A tyrosine stands out on a helix near the C-terminus of the UPF0235 protein from Strongyloididae, its aromatic ring set among small nonpolar residues and lysines. This helix is the target of a nanobody, and both chains are numbered sequentially, with no antibody numbering scheme. All structures and binding outcomes here are computed, and none comes from an experiment.

Target: MRRSFLLGMKKNIKNKPLKVKEAPTENQTGPIVKNPDGTIVIKIHATPGAKKNTILEIGDEEIRTQINSPPVDGKANDELISFFRDILDVKKSEIFIDKGLKSRNKLLVVNSPKYDVQTLKVKLYASLEK

Starting nanobody: QVQLQESGGGLVQAGGSLRLSCAASGNPFALRNAGWYRQAPGKEREFVAAIVPGDHKIYADSVKGRFTISRDNAKNTVYLQMNSLKPEDTAVYYCASEPEKYWGQGTQVTVSS

In the starting model, the binder's Val52 and His56 lie against that tyrosine, Tyr125. The binder's Phe47, Ala50, Ile58 and Pro99 surround the target's Val122, while its Asn33 meets the target's Ala126. Each mutant is built from the working design, the best so far, and compared with it.

The first mutant changes isoleucine 58 to valine in CDR2, and it ranks worse. Valine reaches the same target residues, Gln118, Lys121 and Val122, but with one carbon fewer it probably fills the space between them less completely.

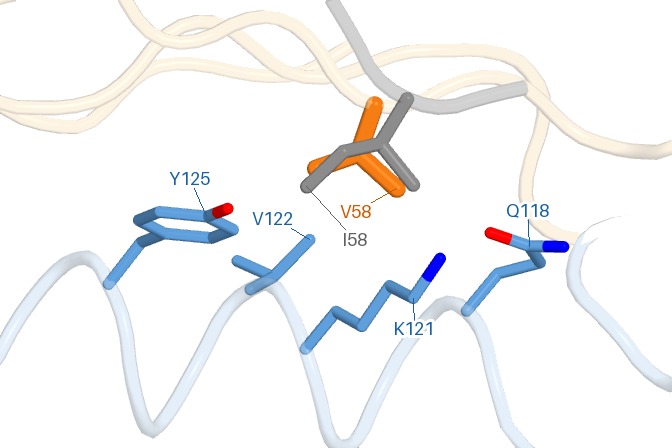
Isoleucine 58 to valine beside the target's Gln118, Lys121, Val122 and Tyr125, with the old side chain gray, the new one orange and target residues blue. Here and below, any dashes link polar atoms that lie close in one sampled model; the text goes by what most predictions agree on, which may be fewer bonds.

Changing isoleucine 58 to glutamine is predicted to be very harmful. No reliable bound arrangement emerges, so there are no new contacts to inspect. A polar amide is plausibly a poor substitute for branched hydrocarbon against the target's Val122 and the aliphatic stem of Lys121.

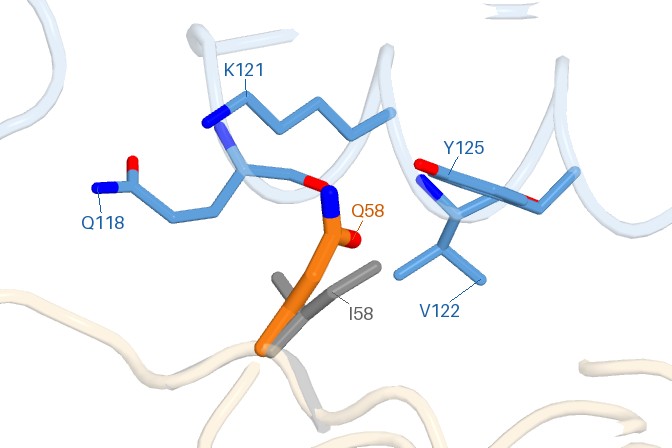
Isoleucine 58 to glutamine, overlaid on the working design's pose, with the target's Gln118, Lys121, Val122 and Tyr125.

The next mutant combines asparagine 33 to aspartate in CDR1, alanine 50 to arginine in CDR2 and proline 99 to alanine in CDR3. It ranks far worse, and its position on the target is uncertain. The original residues cover the target's Val122 and Ala126, where new charges could be costly to bury, but no single mutation can be blamed.

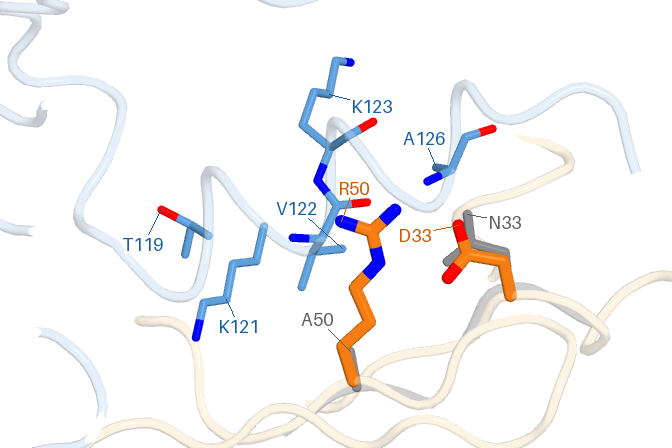
Alanine 50 to arginine and asparagine 33 to aspartate, overlaid on the working design's pose, with the target's Thr119, Lys121, Val122, Lys123 and Ala126.

Proline 99 to threonine is predicted to be harmless, though no real gain. The binder shifts, and threonine rests against the target's Lys123 in place of Val122 and Ala126. One set of contacts apparently compensates for the other, and the starting sequence remains the working design.

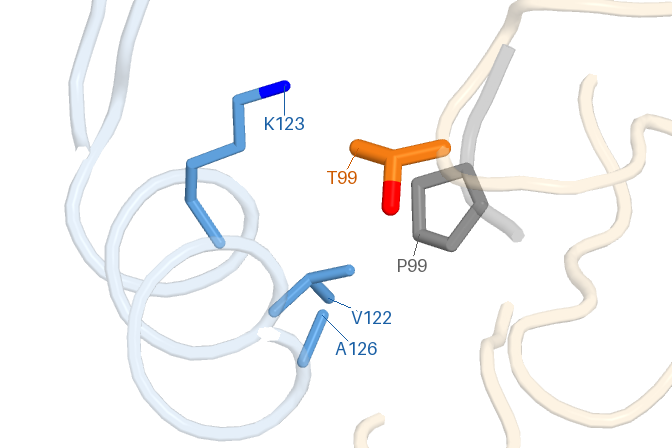
Proline 99 to threonine, with the target's Val122, Lys123 and Ala126.

Mutating isoleucine 58 to tyrosine is predicted to impair binding severely. The complex can no longer be modelled with confidence. The ring may be too bulky for the space beside the target's Gln118, Lys121 and Val122. With smaller, polar and aromatic replacements all ranking lower, this position appears to select for shape as well as nonpolar character.

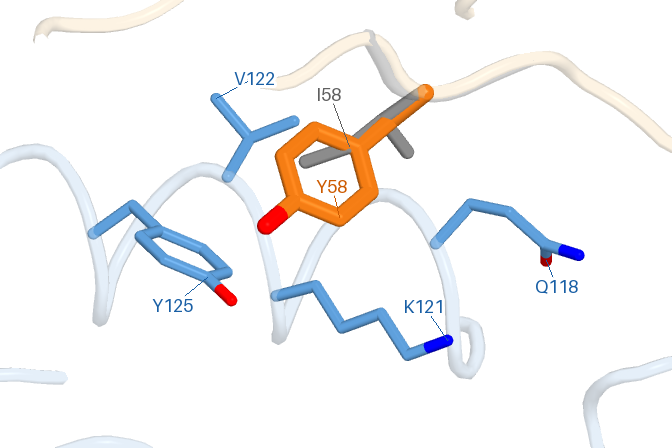
Isoleucine 58 to tyrosine, overlaid on the working design's pose, with the target's Gln118, Lys121, Val122 and Tyr125.

With histidine 56 to glutamine, in CDR2, the ranking is essentially unchanged. Glutamine keeps the contact with the target's Tyr125 and adds a hydrogen bond to it. Such a bond may do little more than replace one made to water, and the mutation is not kept.

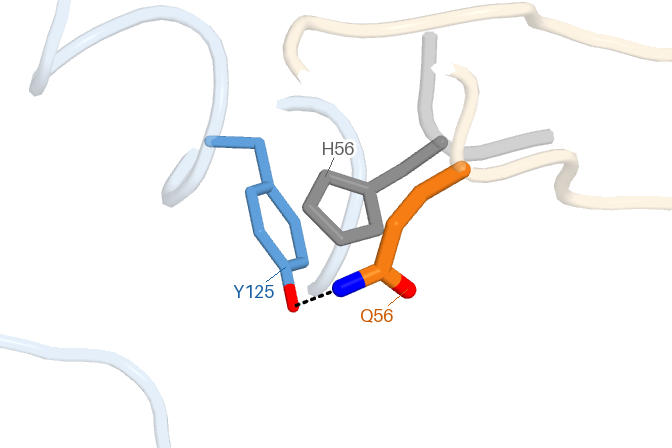
Histidine 56 to glutamine, with the target's Tyr125.

Arginine 32 to serine in CDR1, alanine 50 to glycine and isoleucine 58 to valine together rank far worse. The model finds no dependable placement. All three shorten side chains, at positions that graze the target's Lys130 or cover its Val122. The valine alone was less damaging, so the other mutations probably add to the loss.

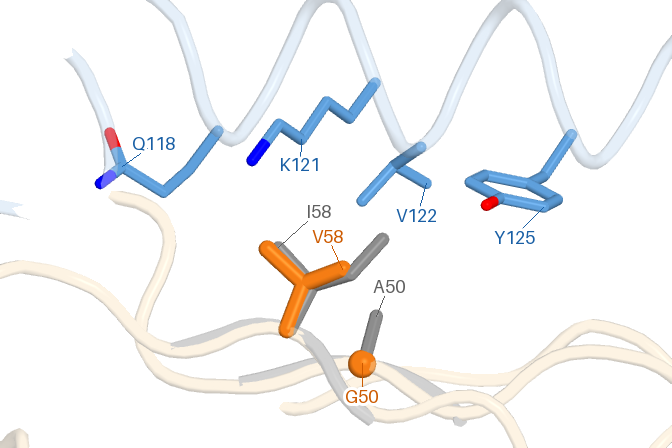
Isoleucine 58 to valine and alanine 50 to glycine, overlaid on the working design's pose, with the target's Gln118, Lys121, Val122 and Tyr125.

Histidine 56 to valine is predicted to improve binding. Valine still lies against the target's Tyr125, but the binder repositions, and its framework Asp61 loses a hydrogen bond to the target's Gln118. A compact nonpolar group may suit the ring, or the benefit may come from the new orientation. This mutant becomes the working design.

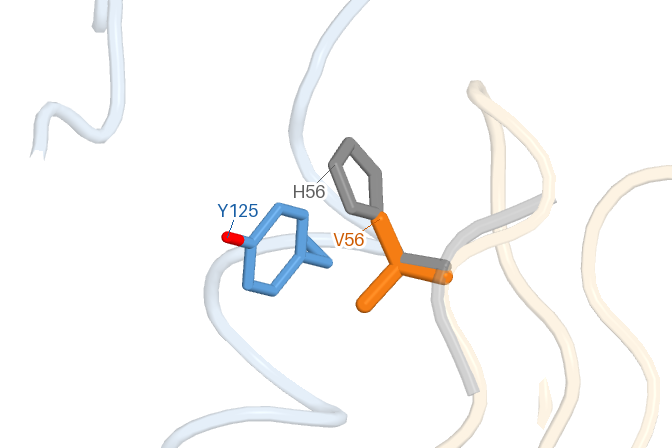
Histidine 56 to valine, with the target's Tyr125.

On this background, proline 99 to tyrosine is predicted to be harmful. The ring keeps the contact with the target's Ala126 but leaves Val122 and reaches Lys130. Threonine also left Val122 without penalty, so the difficulty may lie in where the ring settles, toward the end of the chain.

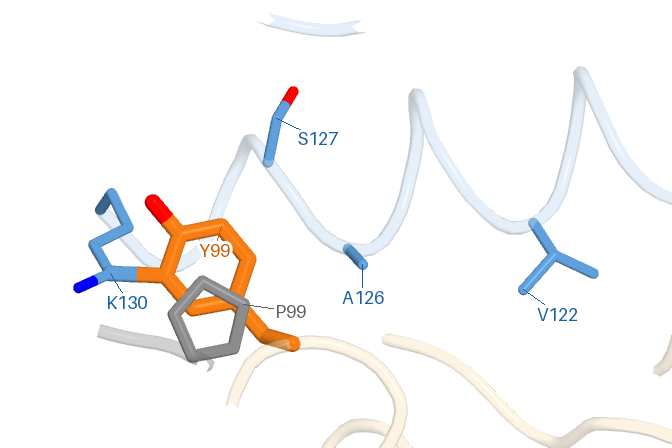
Proline 99 to tyrosine, with the target's Val122, Ala126, Ser127 and Lys130.

Glycine 54 to arginine, in CDR2, makes no appreciable difference to predicted binding. Neither residue holds a persistent contact with the target, so the added charge presumably stays in solvent. Glycine is retained.

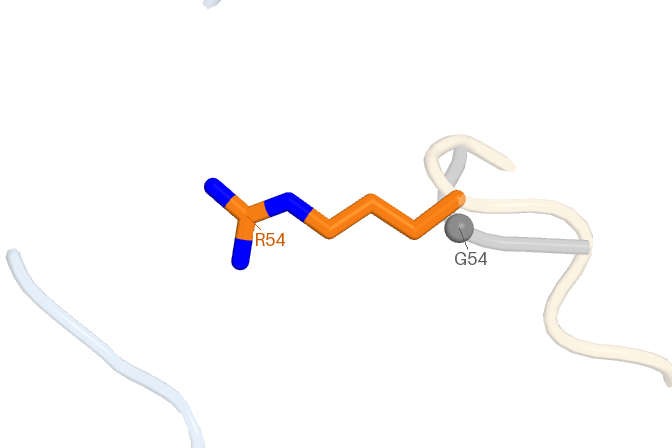
Glycine 54 to arginine, with no target residue near enough to be drawn.

Asparagine 33 to valine is predicted to be very helpful. Both residues touch the target's Ala126, whose methyl group offers nothing to an amide's hydrogen bonding groups and is likely better matched by valine's hydrocarbon. The bond from the binder's Asp61 to the target's Gln118 also returns. The working design now carries Val33 and Val56.

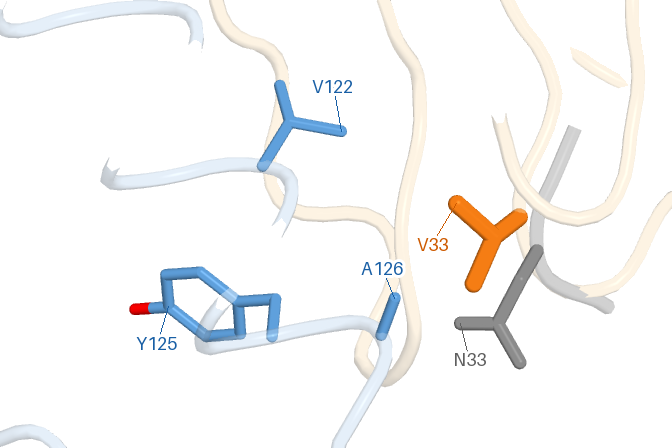
Asparagine 33 to valine, with the target's Val122, Tyr125 and Ala126.

The mutant with valine 33 to threonine ranks worse. Threonine has nearly the same shape and still meets the target's Ala126, but it carries a hydroxyl in place of a methyl. This close comparison supports the inference that the position favors a nonpolar surface.

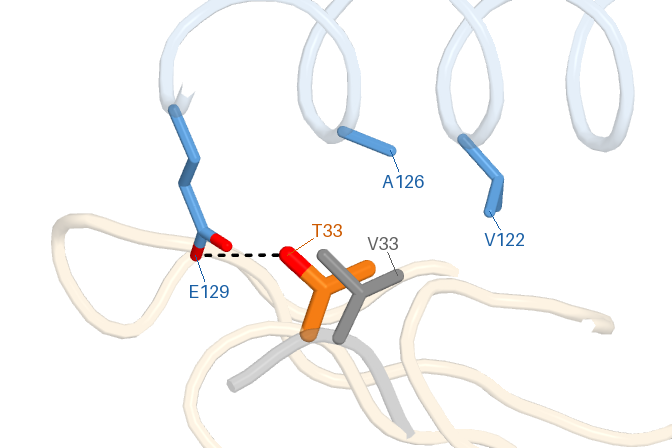
Valine 33 to threonine, with the target's Val122, Ala126 and Glu129.

Combining valine 33 to tyrosine, alanine 50 to proline and isoleucine 58 to phenylalanine is predicted to impair binding greatly. No trustworthy complex results. The aromatic rings may crowd the helix around the target's Val122 and Ala126, and proline may distort the binder's backbone, but these effects cannot be separated.

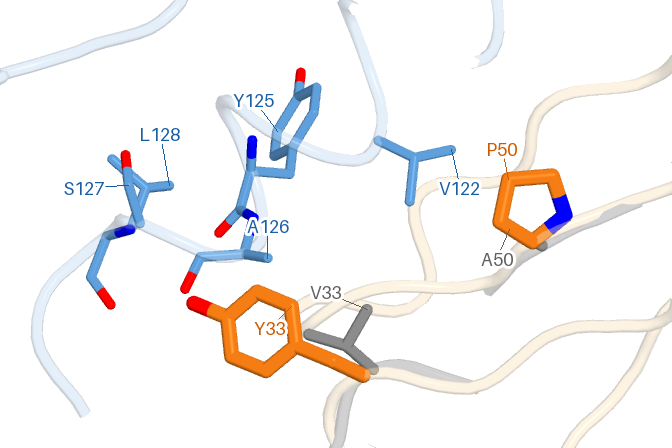
Valine 33 to tyrosine and alanine 50 to proline, overlaid on the working design's pose, with the target's Val122, Tyr125, Ala126, Ser127 and Leu128.

Another mutant joins valine 33 to leucine, proline 53 to tyrosine in CDR2 and isoleucine 58 to leucine, and it ranks far worse. The binder moves, and its Tyr53 meets the target's Leu128, where proline only brushed Tyr125. Leu33 makes just glancing contact with the target's Tyr125 and Ala126, and Leu58 keeps Lys121 and Val122 but loses Gln118. The binder's Ala50 also parts from the target's Val122, and its Asp61 bond breaks. Together, the mutations seem to gain an edge contact at the expense of the central fit.

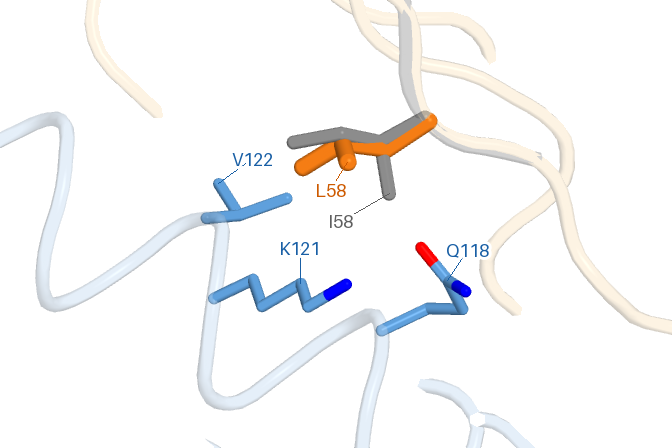
Isoleucine 58 to leucine, with the earlier binder overlaid on the new pose, beside the target's Gln118, Lys121 and Val122.

Phenylalanine 29 to aspartate in CDR1, valine 56 to lysine and proline 99 to tyrosine are together predicted to be helpful. Position 29 has no lasting target contact before or after. Lys56 only skims the target's Tyr125 and the target's own Ile58, and the binder's Asp61 again loses its bond to Gln118. Tyr99 now lies along the target's Thr119, Val122 and Lys123, a different placement from the one it took as a single mutation. That broad contact could help, but the background has also gained Val33, and no mutation can be credited alone. All three enter the working design.

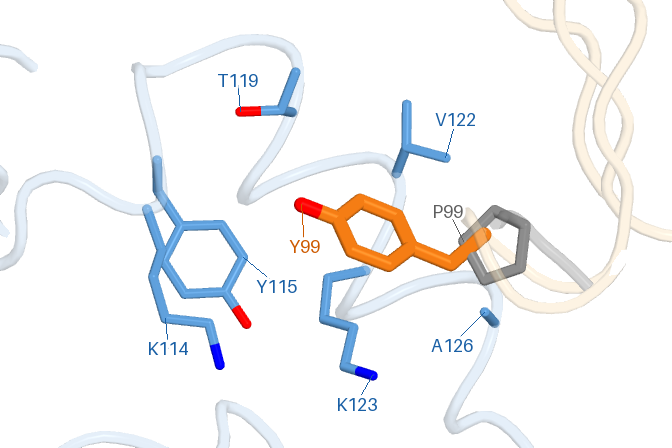
Proline 99 to tyrosine, with the target's Lys114, Tyr115, Thr119, Val122, Lys123 and Ala126.

Glutamate 98 to tyrosine, in CDR3, is predicted to impair binding. Glutamate only grazed the target's Ala126, whereas tyrosine lies against Glu129. The binder's Val33 and Arg32 also reach Glu129, the arginine forming a salt bridge. In exchange, Arg32 gives up its hydrogen bond to the backbone of the target's Ala126 and its contact with Lys130, and the binder's Pro53 leaves Tyr125. The new contacts apparently do not repay these losses, so glutamate stays.

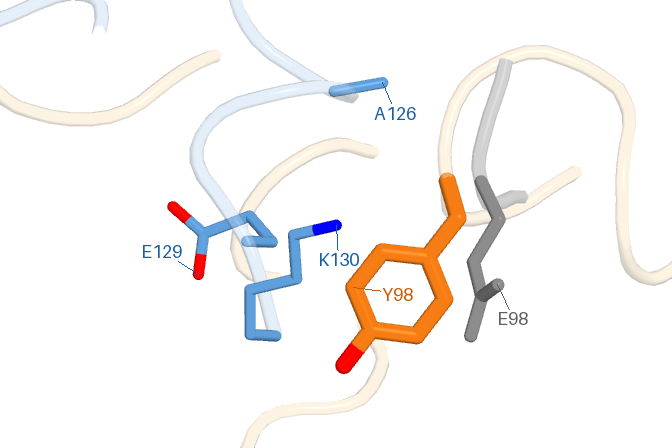
Glutamate 98 to tyrosine, with the target's Ala126, Glu129 and Lys130.

The best design overall therefore differs from the start by Asp29, Val33, Lys56 and Tyr99. It ranks far better than the starting nanobody, and its interface is predicted with confidence.

Final nanobody: QVQLQESGGGLVQAGGSLRLSCAASGNPDALRVAGWYRQAPGKEREFVAAIVPGDKKIYADSVKGRFTISRDNAKNTVYLQMNSLKPEDTAVYYCASEYEKYWGQGTQVTVSS

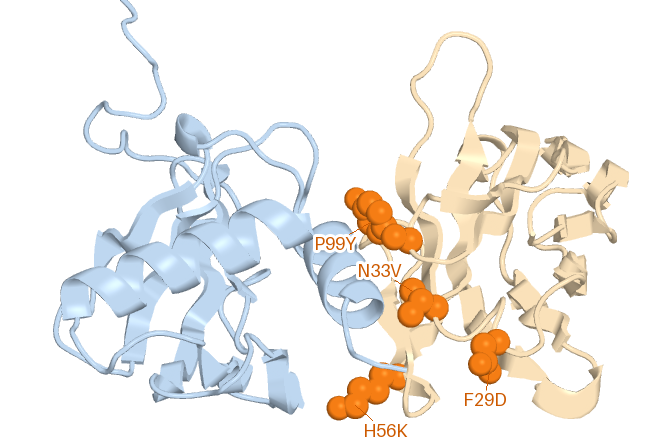
The whole final complex, with the target pale blue, the binder pale orange and the side chains that differ from the start as orange spheres.

For this target, the predictions favor a close, largely nonpolar fit along the helix. The clearest preferences in the binder are valine at 33, against the target's Tyr125 and Ala126, and isoleucine at 58, against Gln118 and Lys121. The binder's Phe47 and Ala50 cover the target's Val122, and its Val52 and Pro53 flank Tyr125. Alanine is the cautious choice at 50, although its replacements appear only in combinations. Arg32 holds the end of the helix through the target's Ala126 backbone and Lys130.

The binder's position 56 accepts varied side chains, and tyrosine at 99 appears suitable when it lies along the target's Thr119, Val122 and Lys123. The Asp61 hydrogen bond seems dispensable. The predictions argue against polar residues at 33, against shorter, polar or aromatic residues at 58, and against reaching for the target's Leu128 or Glu129 at the cost of contacts with the helix.